# Design review: a nanobody against a Marinomonas PepSY domain-containing protein

Target sequence: MYLAKTLCTLILILSAAQAYAECPDWDARAAADKAAEKYVSGKIFKRGMVLKKHLPSKRKEVASYIYVKADDLYYTVYALINSKCNAQIIKRTNGKH

Starting nanobody: EVQLVESGGGLVQPGGSLRLSCAASGFHENIFASAWYRQAPGKGRELVAGISDDGYLSYADSVKGRFTISRDNAKNTLYLQMNSLRPEDTAVYYCAALAINGNLFTFERHWGQGTLVTVSS

Structure prediction before any mutation:
């Protein structure tokens, strides 16, 4: 039955396209920096850096570099950015001068 | 929810100029990063230029010195001025935006429908 094989092939093509979605590096850096600013109530002083891309999910670890005026301290904030560019804060360092 | 509408694409000769516009609409006072991407036939979508509300700019190496990204925050409009156009700039150009959704560290990436730029003699 040739029709059934054709339908299965089309379904597999669509599923594979969805499995490879990714938040591009530029967007991942922007998302992480914004999330970090909200998390510690500060402002970036240096643009964040993509540290790692996890496979197969393509989630990205990003370091964000934040100055918090209220503390007069500098923090590094780590976030995991998913394929939709949503941020999950992993941790932050102790603040330093 | 953000709606992005691109305009300004078309056919232009090598060495010519085009200005792309991307109007954002909705109640998004919280767009914090915007970019132009492009996709040529047979290739993946690539960053052309990006701009953030913190003032950071980025350009693909192939367009530096020729293209300028800018944003009018009052009008929620993103621009791409393209000068000294080359045949390799031929692509569909997409506007992209990152916006805050308000109640989580949740952001959403929005895309426009794309505008075709053809650079040909």
């Amino acid at each position: 039955m040739y029709l059934a094989k054709t339908l299965c092939t089309l379904i597999l093509i669509l599923s594979a396209a969805q499995a490879y979605a990714e938040c591009p590096d530029w967007d991942a850096r922007a998302a992480a920096d914004k999330a970090a600013e909200k998390y510690v109530s500060g402002k970036i002083f240096k643009r964040g850096m993509v540290l790692k891309k996890h496979l197969p999910s393509k989630r990205k670890e990003v370091a964000s570099y934040i100055y918090v005026k209220a503390d007069d301290l500098y923090y590094t904030v780590y976030a995991l950015i998913n394929s939709k560019c949503n941020a999950q804060i992993i941790k932050r360092t102790n603040g330093k001068h | 929810e953000v709606q992005l509408v691109e305009s300004g694409g078309g056919l232009v000769q090598p060495g010519g100029s085009l200005r792309l516009s991307c109007a954002a609409s909705g109640f998004h006072e919280n767009i914090f990063a915007s970019a132009w991407y492009r996709q040529a036939p047979g290739k993946g979508r690539e960053l052309v230029a990006g701009i953030s509300d913190d003032g950071y700019l980025s350009y693909a190496d192939s367009v530096k010195g020729r293209f300028t990204i800018s944003r009018d925050n009052a009008k929620n409009t993103l621009y791409l001025q393209m000068n000294s156009l080359r045949p390799e700039d031929t692509a569909v150009y997409y506007c992209a935006a990152l916006a805050i959704n308000g109640n989580l560290f949740t952001f959403e990436r929005h895309w426009g429908q794309g505008t075709l730029v053809t650079v040909s003699s």

The site centered on a helical stretch of the target carrying W26, D27, A30, A31, K34 and A35. Beside it lay a target loop spanning K43 to R47 and a strand bearing C85, N86, A87 and I89. The nanobody's CDR1 met the helix, CDR2 reached toward the loop, and CDR3 lay against both helix and strand.

Numbering is sequential along each chain and follows no antibody scheme, and every replacement was in the binder. All structures and binding effects here were computed, and none has been tested experimentally.

## The central helix and its neighboring strand

The starting nanobody served as the first working design. G50F put an aromatic ring where a CDR2 glycine had grazed target W26. Our model estimated that G50F greatly diminished binding. No reliable complex emerged, possibly because there was too little room for a ring beside the tryptophan.

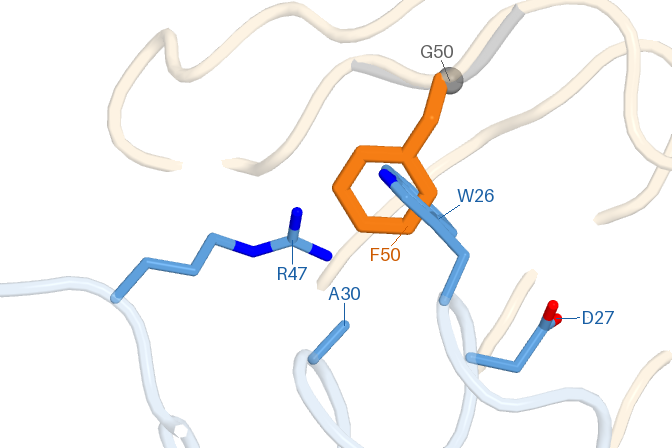
G50F overlaid on the earlier pose, with the old residue in gray, the new one in orange and target W26, D27, A30 and R47 in blue. Each close-up shows one of several predicted models, with close polar atoms joined by dashes; the text counts only contacts that most of the models share.

S58L/F107Y changed a CDR2 serine resting on target W26 and a CDR3 phenylalanine that lay against target A31, K34 and A35, with a backbone hydrogen bond to N86. This variant's predicted binding fell far below the working design's. Its placement was uncertain, and although either larger side chain might have crowded the interface, neither could be singled out.

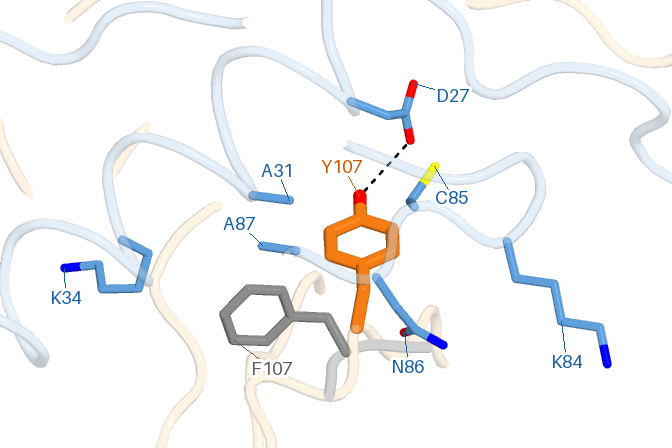
F107Y among target A31, K34, C85 and N86.

Y56F/F105I altered two aromatics. In CDR2, Y56 had touched target I44 and R47. In CDR3, F105 had nestled against target A35, Y39 and I89, pairing backbones with A87. In this variant, modeled recognition of the target was poorer. Binder F56 kept the tyrosine's partners, whereas I105 only brushed target A35, A87 and I89 and lacked the backbone bond. That suggested the loss of the ring at 105 as the cause, without isolating it.

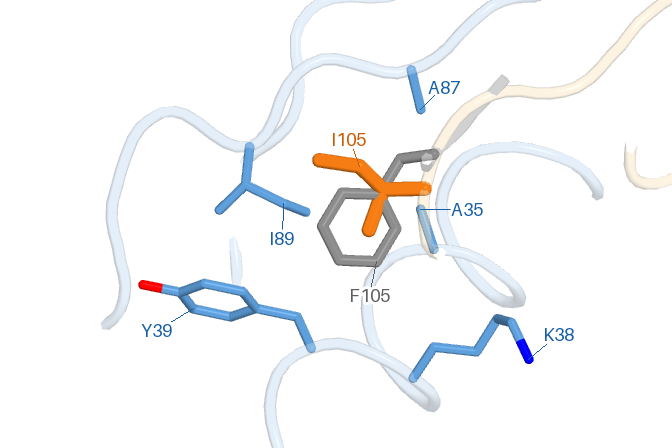
F105I beside target A35, Y39, A87 and I89.

## The charged residues and their aromatic neighbors

D53E/R109F involved two salt bridges. D53 in CDR2 had paired with target K34, and R109 in CDR3 with target D27, while also touching P24 and C85. What the pair produced in the model was much weaker binding. No dependable pose was found. Glutamate kept its charge, but a rigid ring may have been a poor substitute for the flexible arginine.

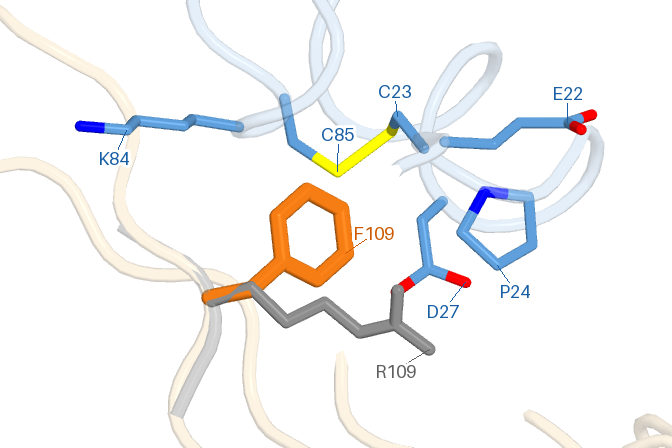
R109F overlaid on the earlier pose near target P24, D27 and C85.

R109Q alone exchanged that arginine, the partner of target D27, for a shorter, neutral side chain. Predicted binding went down. Glutamine hydrogen-bonded to target D27 but lost the packing on P24 and C85. A new hydrogen bond from binder Y56 to the backbone of target K46 apparently did not make up for the shorter reach.

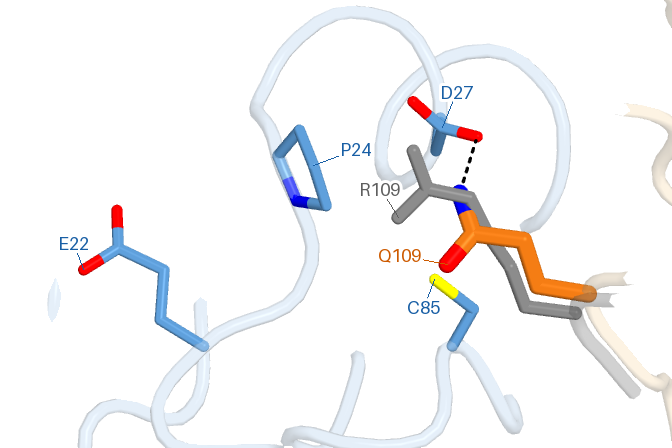
R109Q with target E22, P24, D27 and C85.

F32W/F105Y enlarged the CDR1 ring lying on target A30, A31 and K34, and added a hydroxyl to the CDR3 ring beside target A35, Y39 and I89. Our model estimated that the pair sharply diminished binding. It could not place the binder with confidence, perhaps because one or both sites lacked room.

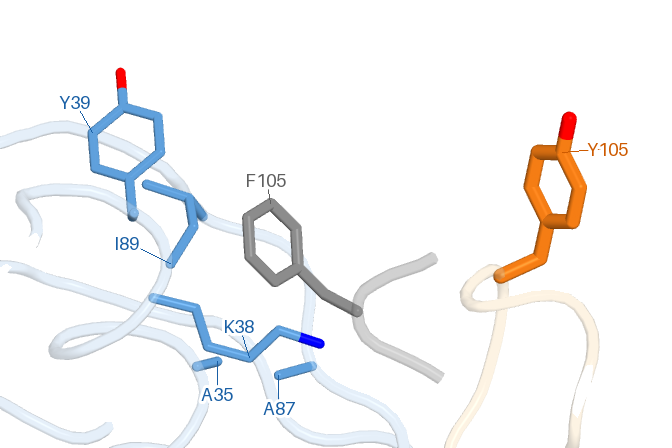
F105Y overlaid on the earlier pose by target A35, Y39 and I89.

Y56F/F105G removed the hydroxyl from the residue on target I44 and R47, and the whole side chain from the one on target A35, Y39 and I89. In predicted binding, the variant badly underperformed the working design. No convincing complex formed. Since Y56F/F105I shared the first replacement, the further decline suggested that hydrophobic bulk at 105, or a less flexible backbone there, mattered.

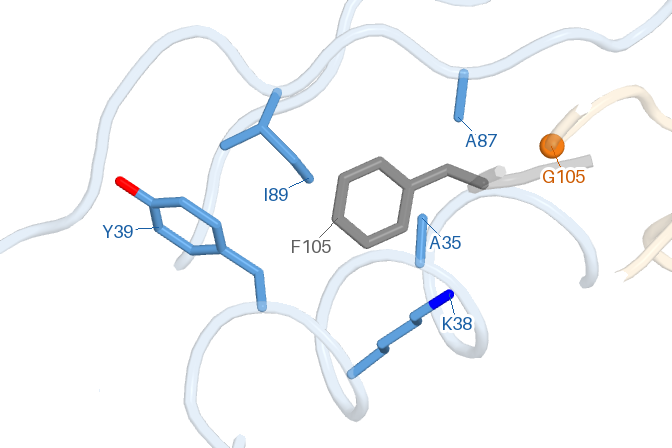
F105G facing target A35, K38, Y39 and I89.

D53Y/Y56E made the acidic partner of target K34 aromatic, and the aromatic partner of target I44 and R47 acidic. Modeled recognition was far poorer. The pose was unresolved, plausibly because a salt bridge and a packing surface were given up together.

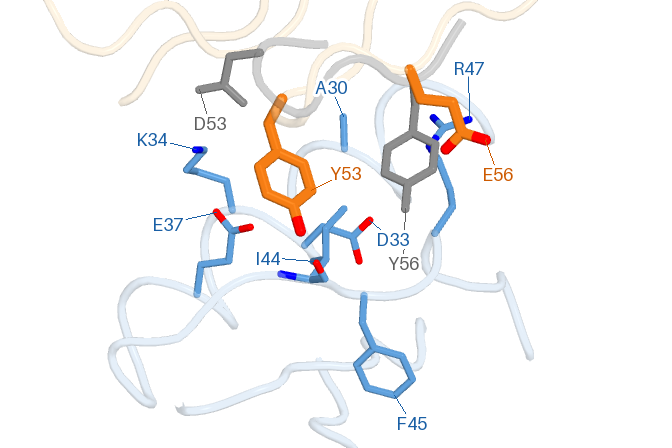
D53Y/Y56E overlaid on the earlier pose near target K34, E37, I44 and R47.

## Around target W26 and D27

S58G removed the small CDR2 side chain resting on target W26. What it produced was tighter predicted binding, and it became the working design. Glycine only skimmed the tryptophan, so the contacts did not explain the gain, though relief of crowding was a possibility.

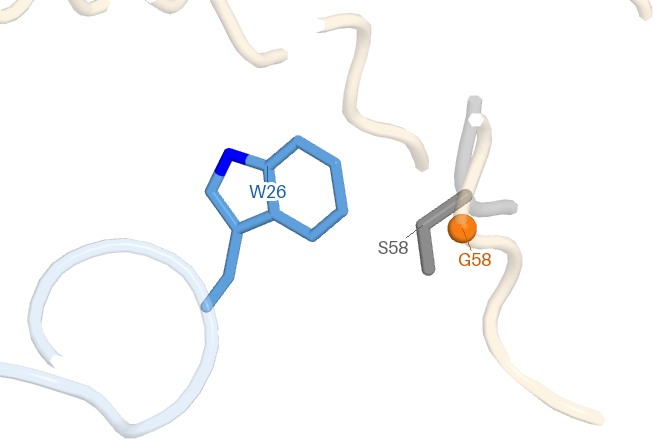
S58G next to target W26.

R109L, made on the S58G background, replaced an arginine that touched target P24 and formed a salt bridge with D27. Computed binding went down steeply. There was no trustworthy pose, and the short, branched leucine probably matched neither arginine's reach nor its polar contact.

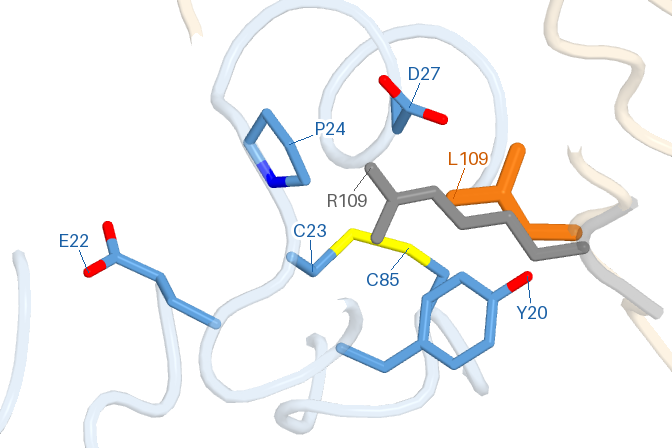
R109L overlaid on the earlier pose near target P24, D27 and C85.

F32V/S52T shrank the CDR1 residue on target A30, A31 and K34, and added a methyl group to a CDR2 serine that had scarcely reached target W26. Our model estimated that the pair boosted binding, and both replacements joined S58G in the working design. Binder V32 kept only target K34, while T52 settled against target W26 and R47.

Elsewhere, binder S34 gained a backbone hydrogen bond to target W26, and binder D54 traded its packing on target I44 for a salt bridge with K34. Binder F105 exchanged target Y39 for K38, and binder Y37 lost its hydrogen bond to target D27. A closer fit around the tryptophan may have helped, but neither replacement was tested alone.

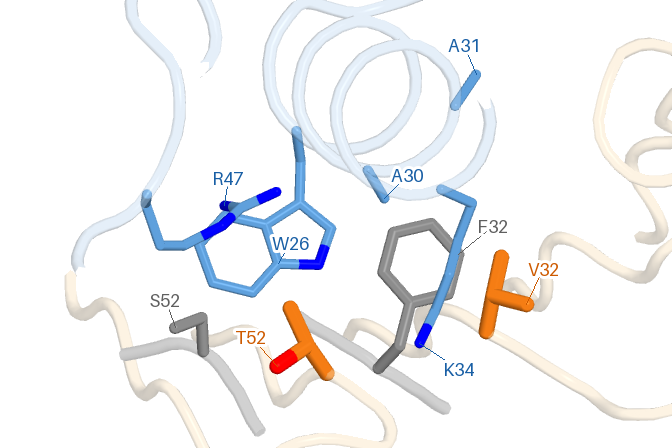
F32V/S52T with target W26, A30, A31, K34 and R47.

A33I/L98Y enlarged a CDR1 alanine in light contact with target W26, D27 and A30, and a CDR3 leucine lying on target D27, A31 and C85. The variant's modeled binding underperformed the working design's. Isoleucine packed along the helix and tyrosine hydrogen-bonded to target D27, but the binder shifted. Despite a new salt bridge from binder E29 to target K38, binder S34, T52 and D54 lost their respective links to target W26, R47 and K43. The added bulk probably displaced a better arrangement.

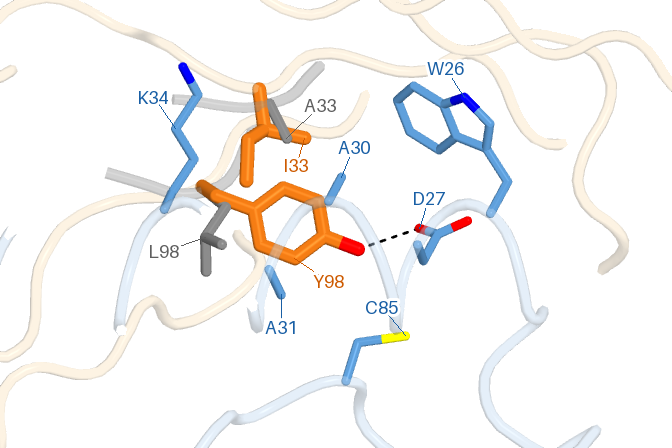
A33I/L98Y near target W26, D27, A30 and C85, with the old binder overlaid on the new pose.

## The target's loop and strand edges

D54S removed a CDR2 charge that paired with target K34 and K43 but also sat near the acidic E37. Predicted recognition was essentially intact, and the working design kept D54. Serine made only glancing contact with target K34 and I44, so lost attraction and relieved repulsion may have roughly canceled.

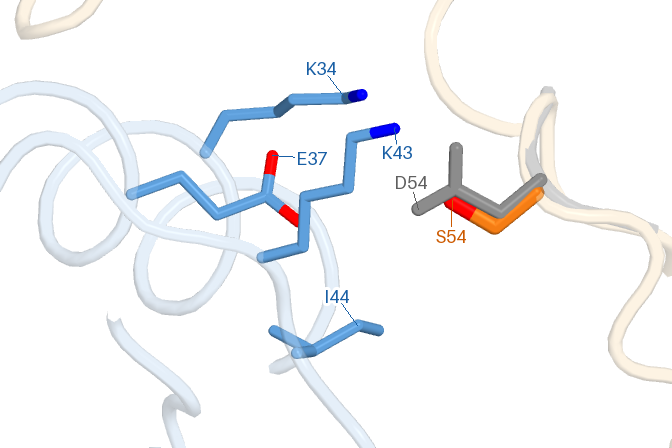
D54S among target K34, E37, K43 and I44.

T106R lengthened a CDR3 residue that leaned on target N86. What it produced was largely unaltered binding in the model, and it was not carried forward. Arginine kept that contact, and binder R109 gained a hydrogen bond to the backbone of target Y20. The extra length seemingly found no partner of its own.

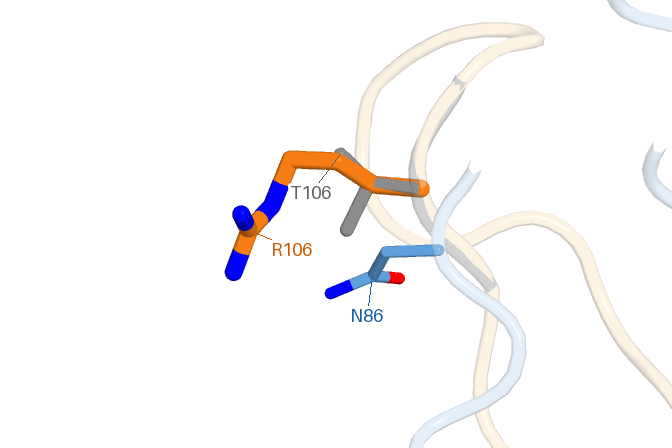
T106R beside target N86.

A33V/Y56W enlarged both the alanine that grazed target W26, D27 and A30 and the tyrosine covering target I44, K46 and R47. Predicted binding went down. Valine packed more fully and tryptophan added target F45, while binder F105 lost target K38. These contacts did not clearly explain the decline, although both designs that enlarged A33 fared worse.

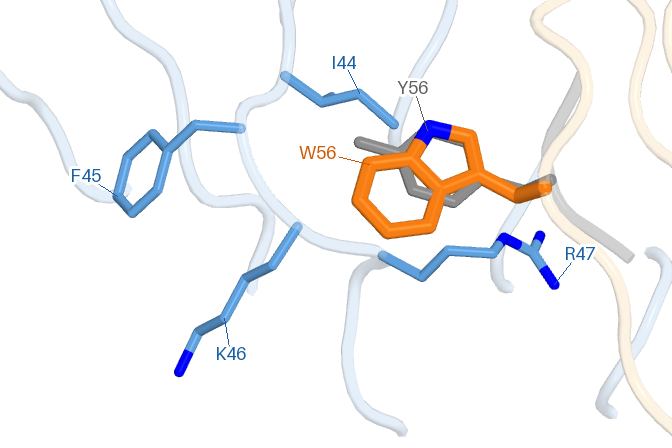
Y56W against target I44, F45, K46 and R47.

## The helix face from target W26 to K34

D53Q/R109M neutralized the aspartate paired with target K34 and the arginine, which by then touched target P24, D27 and C85 and hydrogen-bonded to the backbone of A19. Our model estimated that the pair left binding about the same, so the working design stood. Glutamine hydrogen-bonded to target K34, methionine packed against target D27 and C85, and binder Y37 regained its bond to target D27. At least in this combination, a long, flexible side chain seemed able to serve at 109 without a charge.

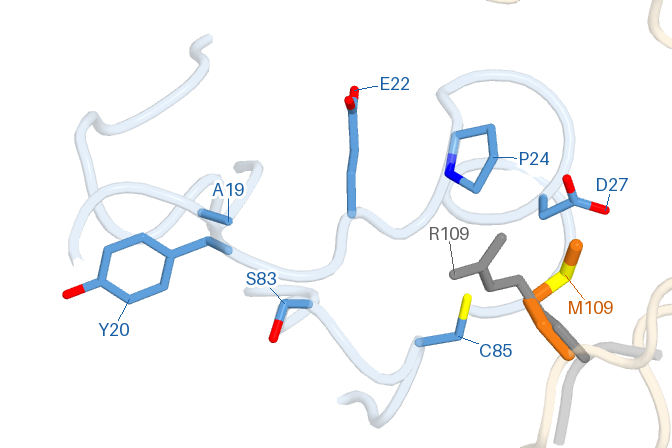
R109M near target A19, P24, D27 and C85.

L98K/T106D put charges in place of the leucine on target D27, A31 and C85 and the threonine on target N86. The variant's computed binding fell far short of the working design's. Lysine formed a salt bridge with target D27 but lost the leucine's packing, and aspartate held no stable contact. The binder shifted, its V32 leaving target K34 and its S34 losing the bond to target W26. Lost nonpolar packing was a plausible cause, though either replacement could have contributed.

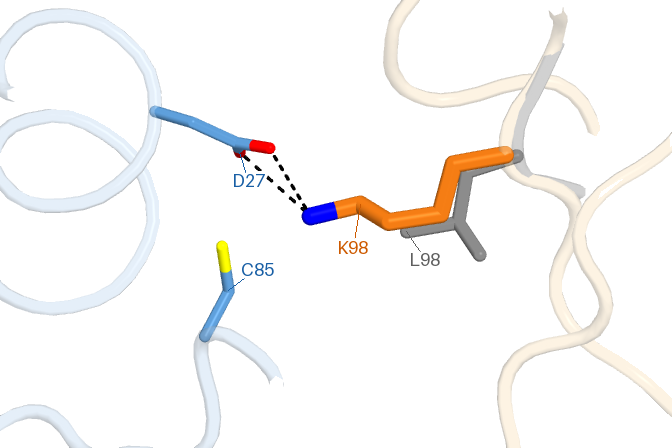
L98K by target D27 and C85, with the old binder overlaid on the new pose.

R109L was then tried with F32V/S52T present, again replacing the arginine on target P24 and D27. Modeled recognition was far poorer. As before, no credible pose emerged. The contrast with the methionine design suggested that hydrophobicity alone was insufficient and that length or shape mattered.

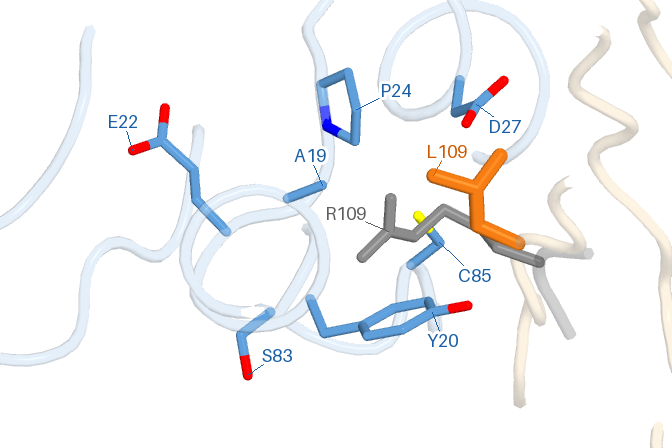
R109L overlaid on the earlier pose beside target A19, P24, D27 and C85.

S34D added a charge at the CDR1 residue whose backbone hydrogen-bonded to target W26. It produced about the same predicted binding and was not retained. The bond persisted, presumably because it did not depend on the side chain.

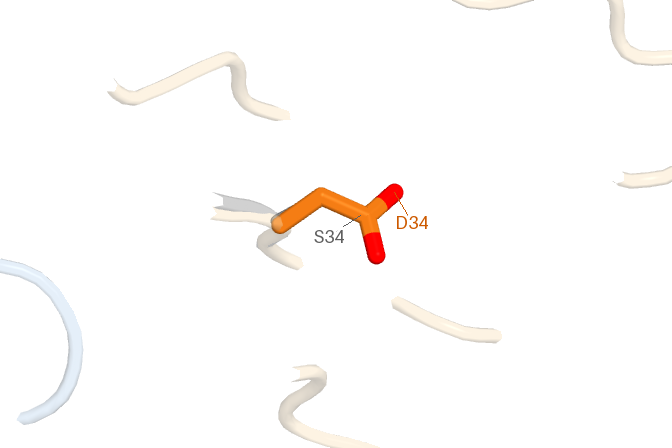
S34D, with no target residue close enough to be drawn.

## The whole interface

The best design was F32V/S52T/S58G, with a confidently modeled interface and far better predicted binding than the starting nanobody.

Final sequence: EVQLVESGGGLVQPGGSLRLSCAASGFHENIVASAWYRQAPGKGRELVAGITDDGYLGYADSVKGRFTISRDNAKNTLYLQMNSLRPEDTAVYYCAALAINGNLFTFERHWGQGTLVTVSS

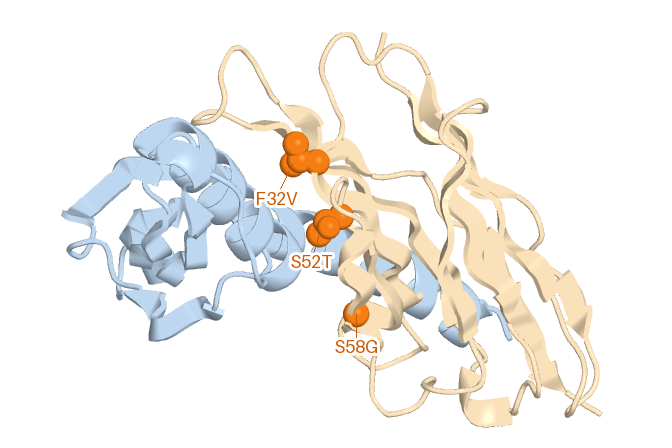
The final complex, with the target in pale blue, the binder in pale orange and the side chains that differ from the start as orange spheres.

The predictions favored compact binder residues around target W26: glycine at 50 and 58, alanine at 33, and threonine at 52 together with valine at 32. In CDR3, they favored leucine at 98 and phenylalanines at 105 and 107, covering the helix and strand while the backbone bonded to target N86 and A87. Binder position 109 appeared to need a long, flexible side chain reaching target D27, with arginine the best supported and methionine tolerated alongside D53Q.

In CDR2, the favored design kept tyrosine at 56 against the target loop and a polar partner for target K34 at 53. Binder positions 34, 54 and 106 each tolerated the one replacement tried there alone. The predictions argued against a ring at 50, leucine or glutamine at 109, and stripping the side chain from 105. Less certainly, since the evidence came from paired replacements, they also disfavored a charge at 98 and added bulk at 32, 33, 58, 98 or 107.